# Designing a minibinder against a response regulatory domain

The target is a response regulatory domain-containing protein from Desulfovibrionaceae.

Target sequence: MDILIVTSRPEHWAPVLPVMEGRGASVRQAGSLEQGMELVRQQAPALAVLDLGLEPEELRKAVIDILMVNAMIHTAAVSPMTAAEFHDKMEGLGMLMSLPVDFSVQDVEKMMTALEGLAG

Starting binder sequence: MSLLEEIKEKAKKSKSSDAKYVYFKVKAYMKLVEEYGVPSEEQRRRFIEKMASILKAALKEENQ

Predicted starting complex, target first:
């Protein structure tokens, strides 16, 4: 299962990459939204995770841009917003979930479980 | 009623977390099409098939 992680802080993802790969993920990384969109166009991932510290309006636009390439892509974001605030600000985009800024291995495992339930 | 609307309405009736996700994802798709236009008819067909597959699995588990 192909997962794209778009992150300005790849060192925060390094400890969880083995966990994701051990559960059958093929992980691609991008360091910017521009690079991430290029990778999406080359091959649509099953999941795109945005970890770029985007303001809510910018995050909405980024998700819309991904979905316009392929609406089957599941989306998630790392966000400092509470779950309620995230749900409100990102309403209407059909996003899978958010991750806290200081996400744990358990947060990533929960994301993988949710994604595996959608494998069809 | 279109297949997307049928999937959306069927998903709305379920309490499964996967069915709830399908409901919101289909709603998002329909809004994107309305605002930004239709991708290809092939992409639409694949999207419908994928959402139907997820929903079918979710409803099967709900029936136990």
């Amino acid at each position: 299962m192909d997962i794209l992680i778009v992150t300005s802080r790849p060192e925060h993802w390094a400890p969880v990459l083995p966990v994701m790969e051990g559960r059958g993920a093929s992980v691609r990384q991008a360091g910017s939204l521009e690079q991430g969109m290029e990778l999406v166009r080359q091959q649509a991932p099953a999941l795109a995770v945005l970890d770029l510290g985007l303001e809510p309006e910018e995050l909405r636009k980024a998700v819309i841009d991904i979905l316009m390439v392929n609406a089957m892509i599941h989306t998630a974001a790392v966000s400092p917003m509470t779950a309620a605030e995230f749900h409100d600000k990102m309403e209407g985009l059909g996003m899978l979930m958010s991750l806290p800024v200081d996400f744990s291995v358990q947060d990533v495992e929960k994301m993988m479980t949710a994604l595996e339930g959608l494998a069809g | 009623m279109s297949l997307l609307e049928e999937i959306k309405e069927k998903a709305k009736k379920s309490k499964s977390s996967d069915a709830k996700y399908v409901y919101f994802k289909v709603k998002a798709y329909m809004k994107l099409v309305e605002e930004y236009g239709v991708p290809s008819e092939e992409q639409r067909r694949r999207f419908i098939e994928k959402m139907a597959s997820i929903l079918k699995a979710a409803l099967k588990e709900e029936n136990q």

All structures and binding effects described here are computed predictions, not experimental measurements.

## The face of binder helix 2 and its neighbors

The first mutant combines Y21F, K25V and Y36E, and it scores far below the starting design, our initial template. In the template, binder Tyr21 hydrogen-bonds to target His74, binder Lys25 hydrogen-bonds to the backbone of target Ala71 and Ile73, and binder Tyr36 rests on target Ile64 and Met68. The changes remove those hydrogen-bonding groups and put a charge beside a nonpolar patch. Any of them could be responsible, and the mutant cannot be placed reliably on the target.

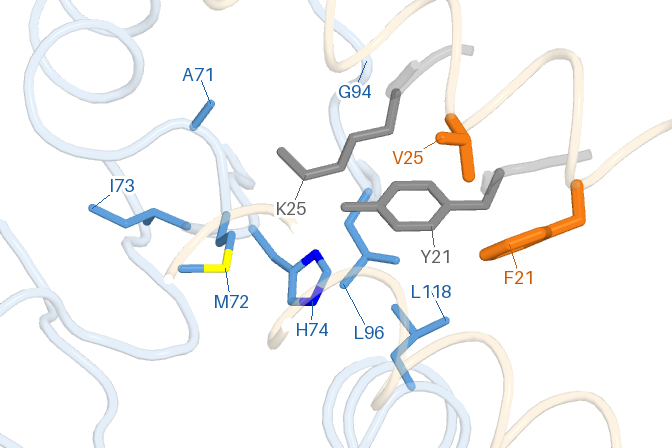
Y21F and K25V are overlaid on the template's pose near target Ala71, Ile73 and His74, with old side chains gray, new ones orange and target residues blue. Each close-up shows one of several predicted models, with close polar atoms joined by dashes; the discussion ignores those that don't recur across predictions.

With Y36F, R46W and S53T, predicted affinity is much lower, and no dependable binding mode emerges. Binder position 36 loses its hydroxyl, while binder Arg46, which lies against target Met72, becomes a bulky ring. Binder Ser53 only grazes target Gly120, but β-branched threonine is less suited to a helix. These effects cannot be separated.

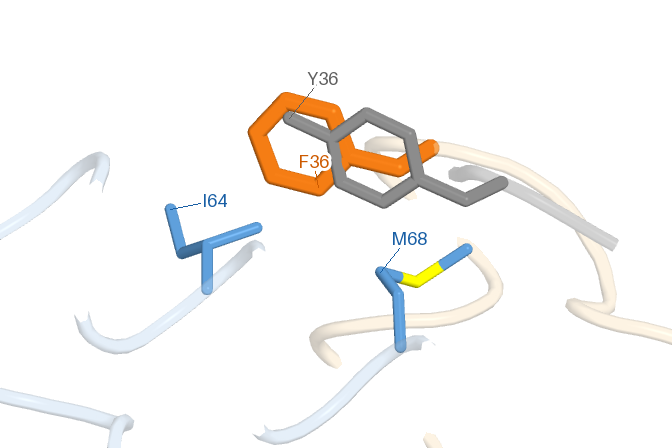
Y36F is shown beside target Ile64 and Met68.

The combination D18E, K25E and R46E is computed to be strongly unfavorable. The template's Asp18 touches target Leu118 and its Arg46 touches target Met72, but the mutant's contacts are uncertain. One plausible cause lies at binder position 25: lysine can donate hydrogen bonds to backbone carbonyls, whereas glutamate would face them with negatively charged oxygens.

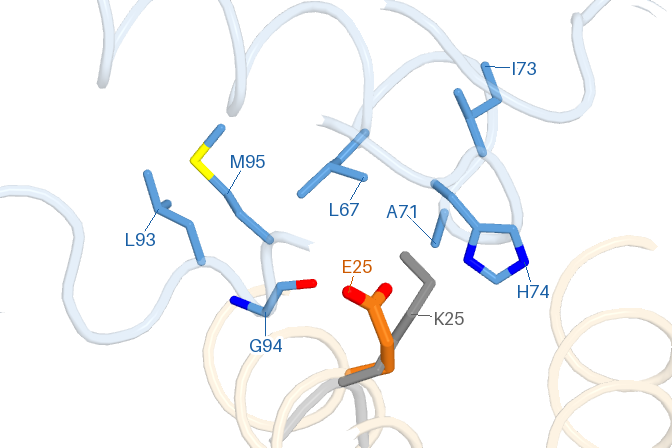
K25E is overlaid on the template's pose near target Ala71, Ile73 and His74.

Y36H on its own is expected to help, and this mutant becomes the template. Histidine lies against target Ile64 and Met68 just as tyrosine does, so a smaller, more polar ring appears sufficient. Elsewhere, binder Lys31 now sits near target Arg60, a pairing of like charges that would ordinarily repel. The contacts do not explain the gain.

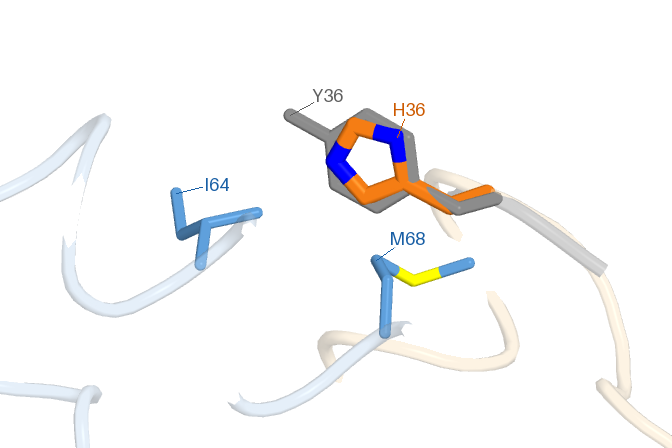
Y36H is shown with target Ile64 and Met68.

When D18M and K25M accompany the reversal H36Y, the modelled interaction gets much weaker. The binder has no trustworthy placement. Besides undoing the previous gain, the mutant replaces Lys25 with a side chain of similar length that cannot donate hydrogen bonds to the backbone of target Ala71 and Ile73, which may contribute. The template keeps His36.

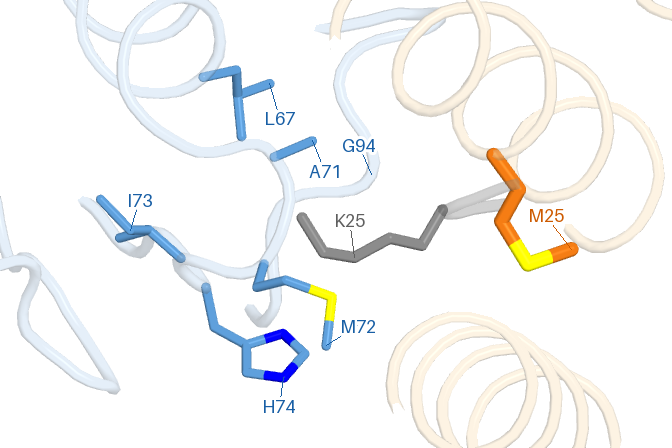
K25M is shown among target Ala71, Met72, Ile73 and His74.

The single change A28T is expected to hurt badly. Binder Ala28 sets its methyl group against target Leu93, and with threonine the complex is no longer predicted with confidence. The likely reading is that this spot has too little room for a branched side chain, or no partner for its hydroxyl.

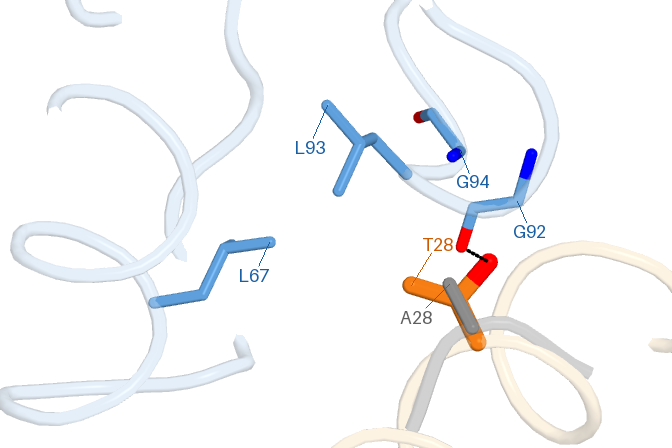
A28T is shown near target Leu67, Gly92, Leu93 and Gly94.

## Around target Met72, Gly117 and Arg60

Pairing E6Q with K50M gives higher predicted affinity, and both changes enter the template. Binder position 6, on helix 1, has no lasting target contact in either form. On helix 3, Lys50 lies against target Met72, while Met50 reaches target His74 as well; meanwhile, binder Asp18 loses its contact with target Leu118. A flexible, uncharged chain plausibly suits the surface of Met72, although K50M is not tested alone.

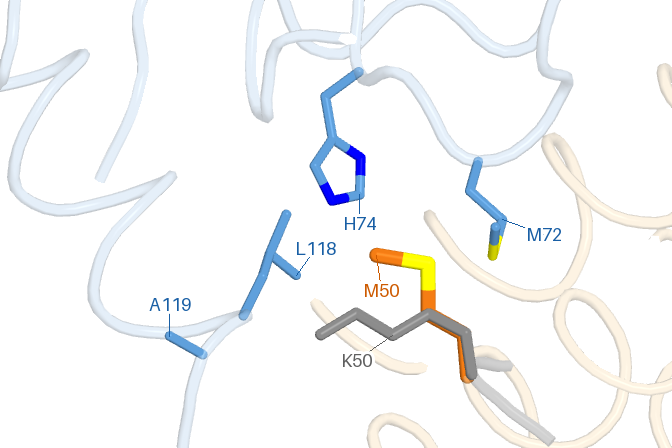
K50M is shown with target Met72, His74, Leu118 and Ala119.

The mutant carrying S17A, D18N and F24A scores above the template and replaces it. Binder Asp18 only brushes target Gly117 and Leu118, whereas Asn18 hydrogen-bonds to the Gly117 backbone, probably because its amide supplies a donor that aspartate lacks. Binder position 17 still has no steady contact, and position 24 still just skims target Gly94. The new bond is an attractive explanation, but the alanines may also help by favoring the helix.

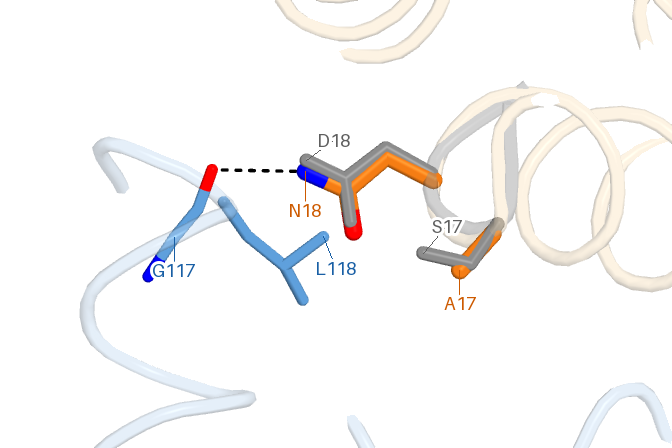
D18N and S17A are shown near target Gly117 and Leu118.

M1Q with K31R leaves predicted affinity about the same, so neither is kept. The binder's first residue makes no persistent contact before or after. At binder position 31, arginine preserves the positive charge near target Arg60, so any repulsion presumably remains.

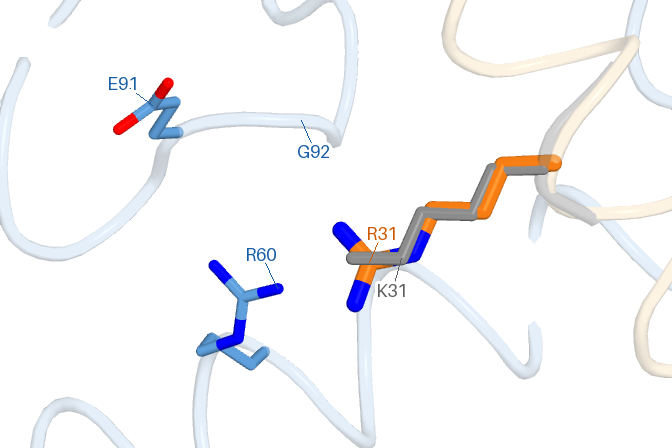
K31R is shown near target Arg60, Glu91 and Gly92.

M50I alone is computed to be unfavorable, and the template retains Met50. Both side chains touch target Met72, so the contact partner does not account for the difference. Being nonpolar is apparently not enough: unbranched methionine may adapt to this surface better than shorter, β-branched isoleucine.

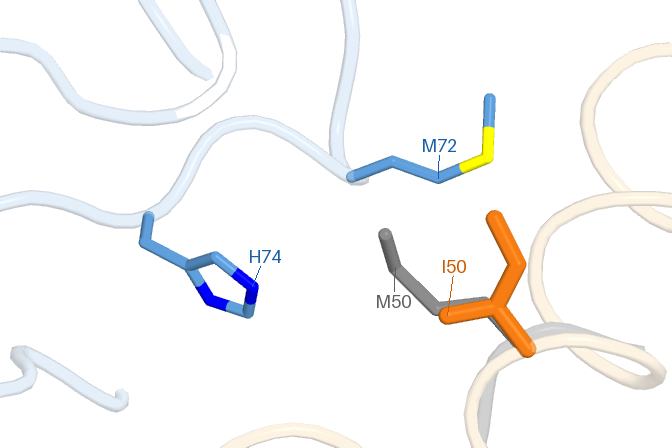
M50I is shown beside target Met72 and His74.

With Y29V, K31Y and M50L together, the modelled interaction gets weaker. Binder Val29 keeps the contact with target Ala71, binder Leu50 keeps that with target Met72, and binder Tyr31 removes the like-charge pairing without finding a steady partner. However, binder Lys25 stops packing against target Met72 and His74, and binder Leu32 loses target Met68. These indirect losses may explain the decline, though no one change can be blamed.

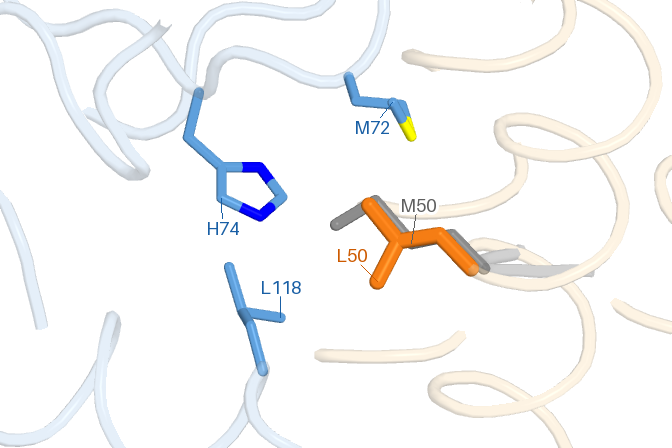
M50L is shown with target Met72, His74 and Leu118.

## The target's His74 patch and the binder's periphery

Y21N plus K25L scores far below the template. Binder Tyr21 normally hydrogen-bonds to target His74 and spreads its ring over that residue, Met95, Leu96 and Leu118. Asparagine is probably too small to cover this patch, and leucine cannot reproduce the bonds from binder Lys25 to the target backbone. Either loss could explain why the mutant finds no convincing position.

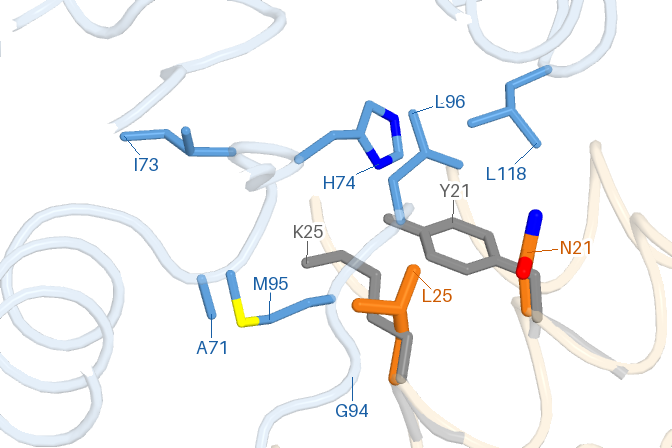
Y21N and K25L are overlaid on the template's pose near target Ala71, Ile73, His74, Leu96 and Leu118.

The changes M30Q, Q43L and R44A are computed to be roughly neutral and are not carried forward. Binder Gln43 hydrogen-bonds to the backbone of target Val69, whereas Leu43 only grazes target Val69, Asn70 and Met72. Binder positions 30 and 44 have no regular partners, and binder Asn18 gains a contact with target Leu118. The Gln43 bond thus seems dispensable, or its loss is offset.

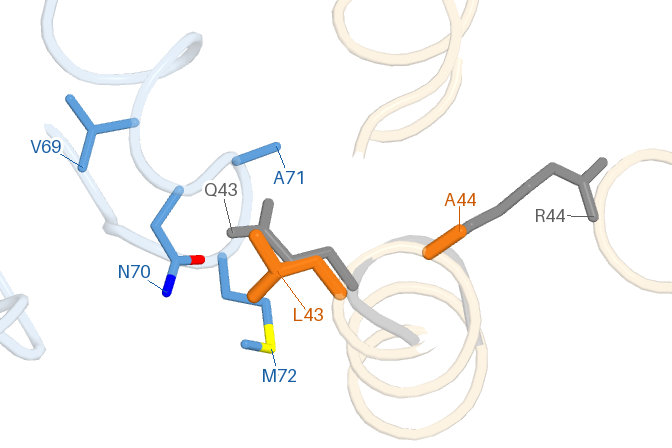
Q43L and R44A are shown with target Val69, Asn70, Ala71 and Met72.

For Y21F, F47Y and I54V, predicted affinity is far lower. In the template, binder Phe47 lies on target Ala71 and Met72, and binder Ile54 on target Leu118; the mutant's arrangement is unresolved. Each change looks conservative, yet one deletes the hydroxyl that bonds to target His74, another adds a hydroxyl at a nonpolar contact, and the third shortens a packing side chain. Their separate costs are unknown.

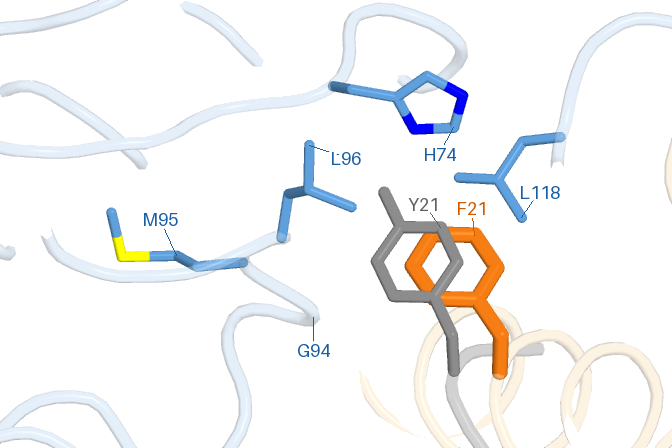
Y21F is shown with target His74, Met95, Leu96 and Leu118.

A19G with K56E scores about level with the template, which stays unchanged. Neither binder position engages the target steadily, before or after. That may be why both a glycine within a helix and a charge reversal are tolerated.

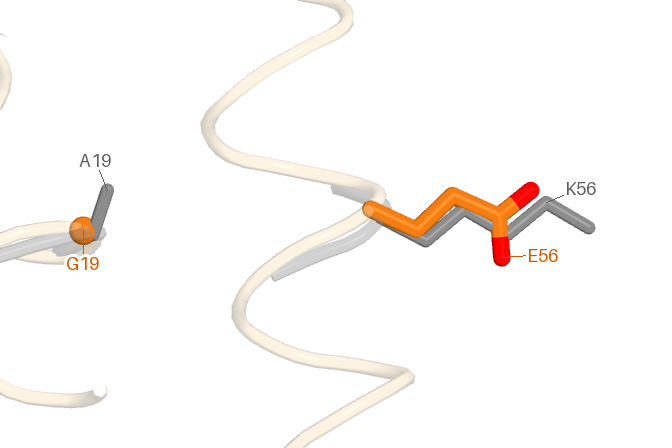
A19G and K56E are shown with no target residue close enough to draw.

Together, K25I and M50Q are expected to hurt severely. Binder Ile25 rests on target Gly94, giving up lysine's hydrogen bonds to target Ala71 and Ile73 and its packing against Met72 and His74. Binder Gln50 still touches target Met72. Binder Asn18 gains contact with target Leu118, and binder Lys31 is no longer near target Arg60, but neither shift rescues the mutant. The loss of Lys25 is the likeliest cause, although M50Q may contribute.

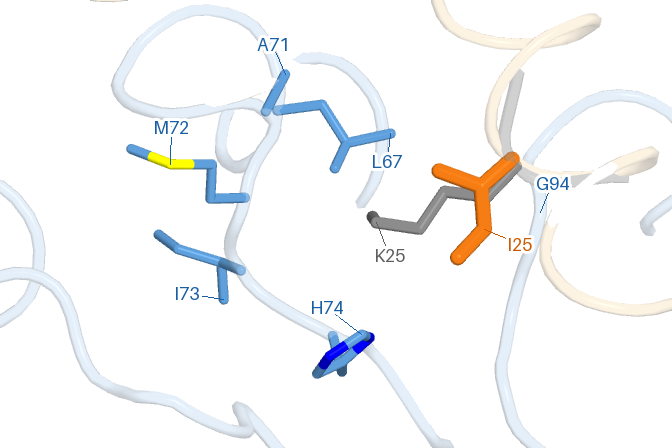
K25I is shown among target Ala71, Met72, Ile73, His74 and Gly94.

S40P leaves the modelled interaction essentially unchanged and is not adopted. This binder position lies in a loop, where proline is often easier to accommodate than within a helix, and neither residue keeps up a contact with the target.

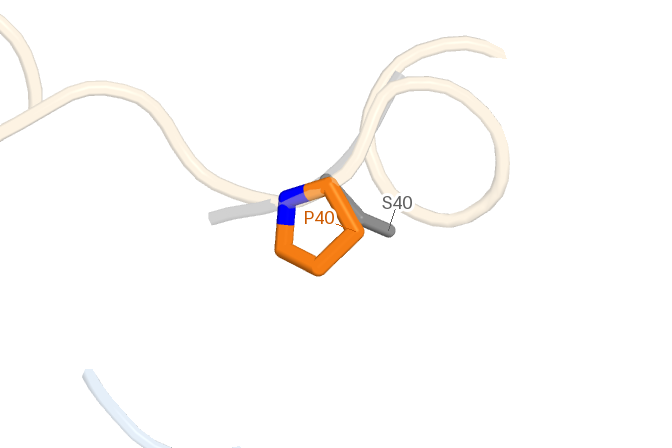
S40P is shown with no target residue near enough to include.

Y21W alone is computed to be highly unfavorable. Tyrosine's hydrogen bond to target His74 and its packing against target Met95, Leu96 and Leu118 give way to a complex with no reliable geometry. Tryptophan is larger and holds its donor in a different place, which suggests that this site needs a particular shape as well as an aromatic ring.

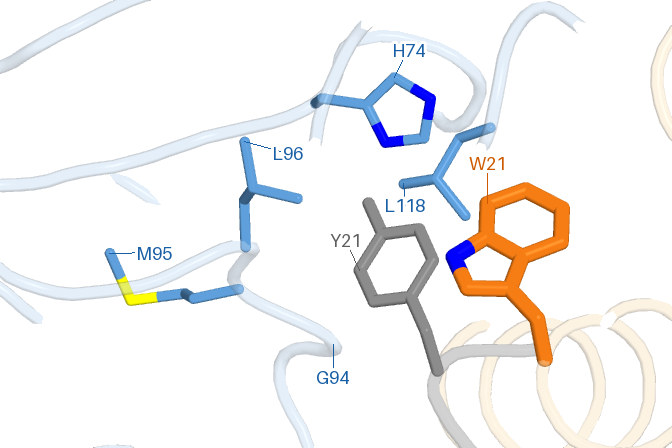
Y21W is shown with target His74, Met95, Leu96 and Leu118.

## The interface as a whole

The best design carries E6Q, S17A, D18N, F24A, Y36H and K50M. It scores far above the starting design, and its interface is predicted with confidence.

Final binder sequence: MSLLEQIKEKAKKSKSANAKYVYAKVKAYMKLVEEHGVPSEEQRRRFIEMMASILKAALKEENQ

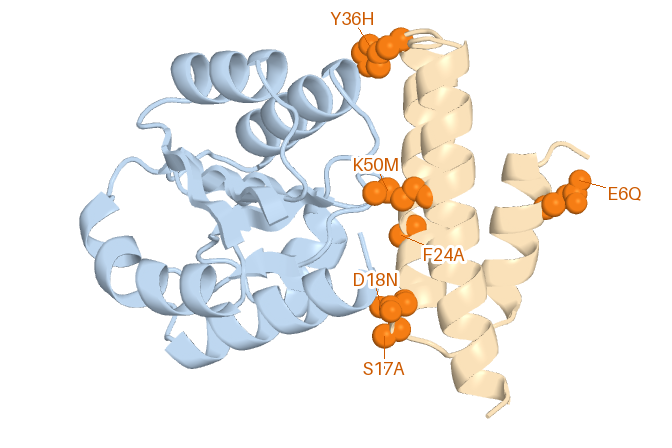
The final complex shows the target in pale blue and the binder in pale orange, with side chains that differ from the start as orange spheres.

The predictions favor a binder whose helices 2 and 3 cover nonpolar target surface while placing hydrogen bonds precisely. At its center, binder Tyr21 bonds to target His74 and covers the neighboring hydrophobic patch, binder Lys25 donates to the backbone of target Ala71 and Ile73, and a small alanine at binder position 28 meets target Leu93. Single changes support the importance of positions 21 and 28. Every mutant lacking Lys25 scores far lower, although each carries other changes too.

Around this center, the favored design has methionine at 50 against target Met72, histidine at 36 against target Met68, and asparagine at 18 bonded to the target Gly117 backbone, the last supported only as part of a combination. It also retains packing from binder Tyr29, Leu32, Arg46, Phe47 and Ile54, none of which is tested alone. Binder positions 1, 19, 30, 40, 43, 44 and 56 appear more forgiving.

The predictions argue against threonine at 28, tryptophan at 21 and isoleucine at 50. Less directly, they also disfavor removing the hydroxyl of Tyr21 or replacing Lys25 with a nonpolar or acidic side chain.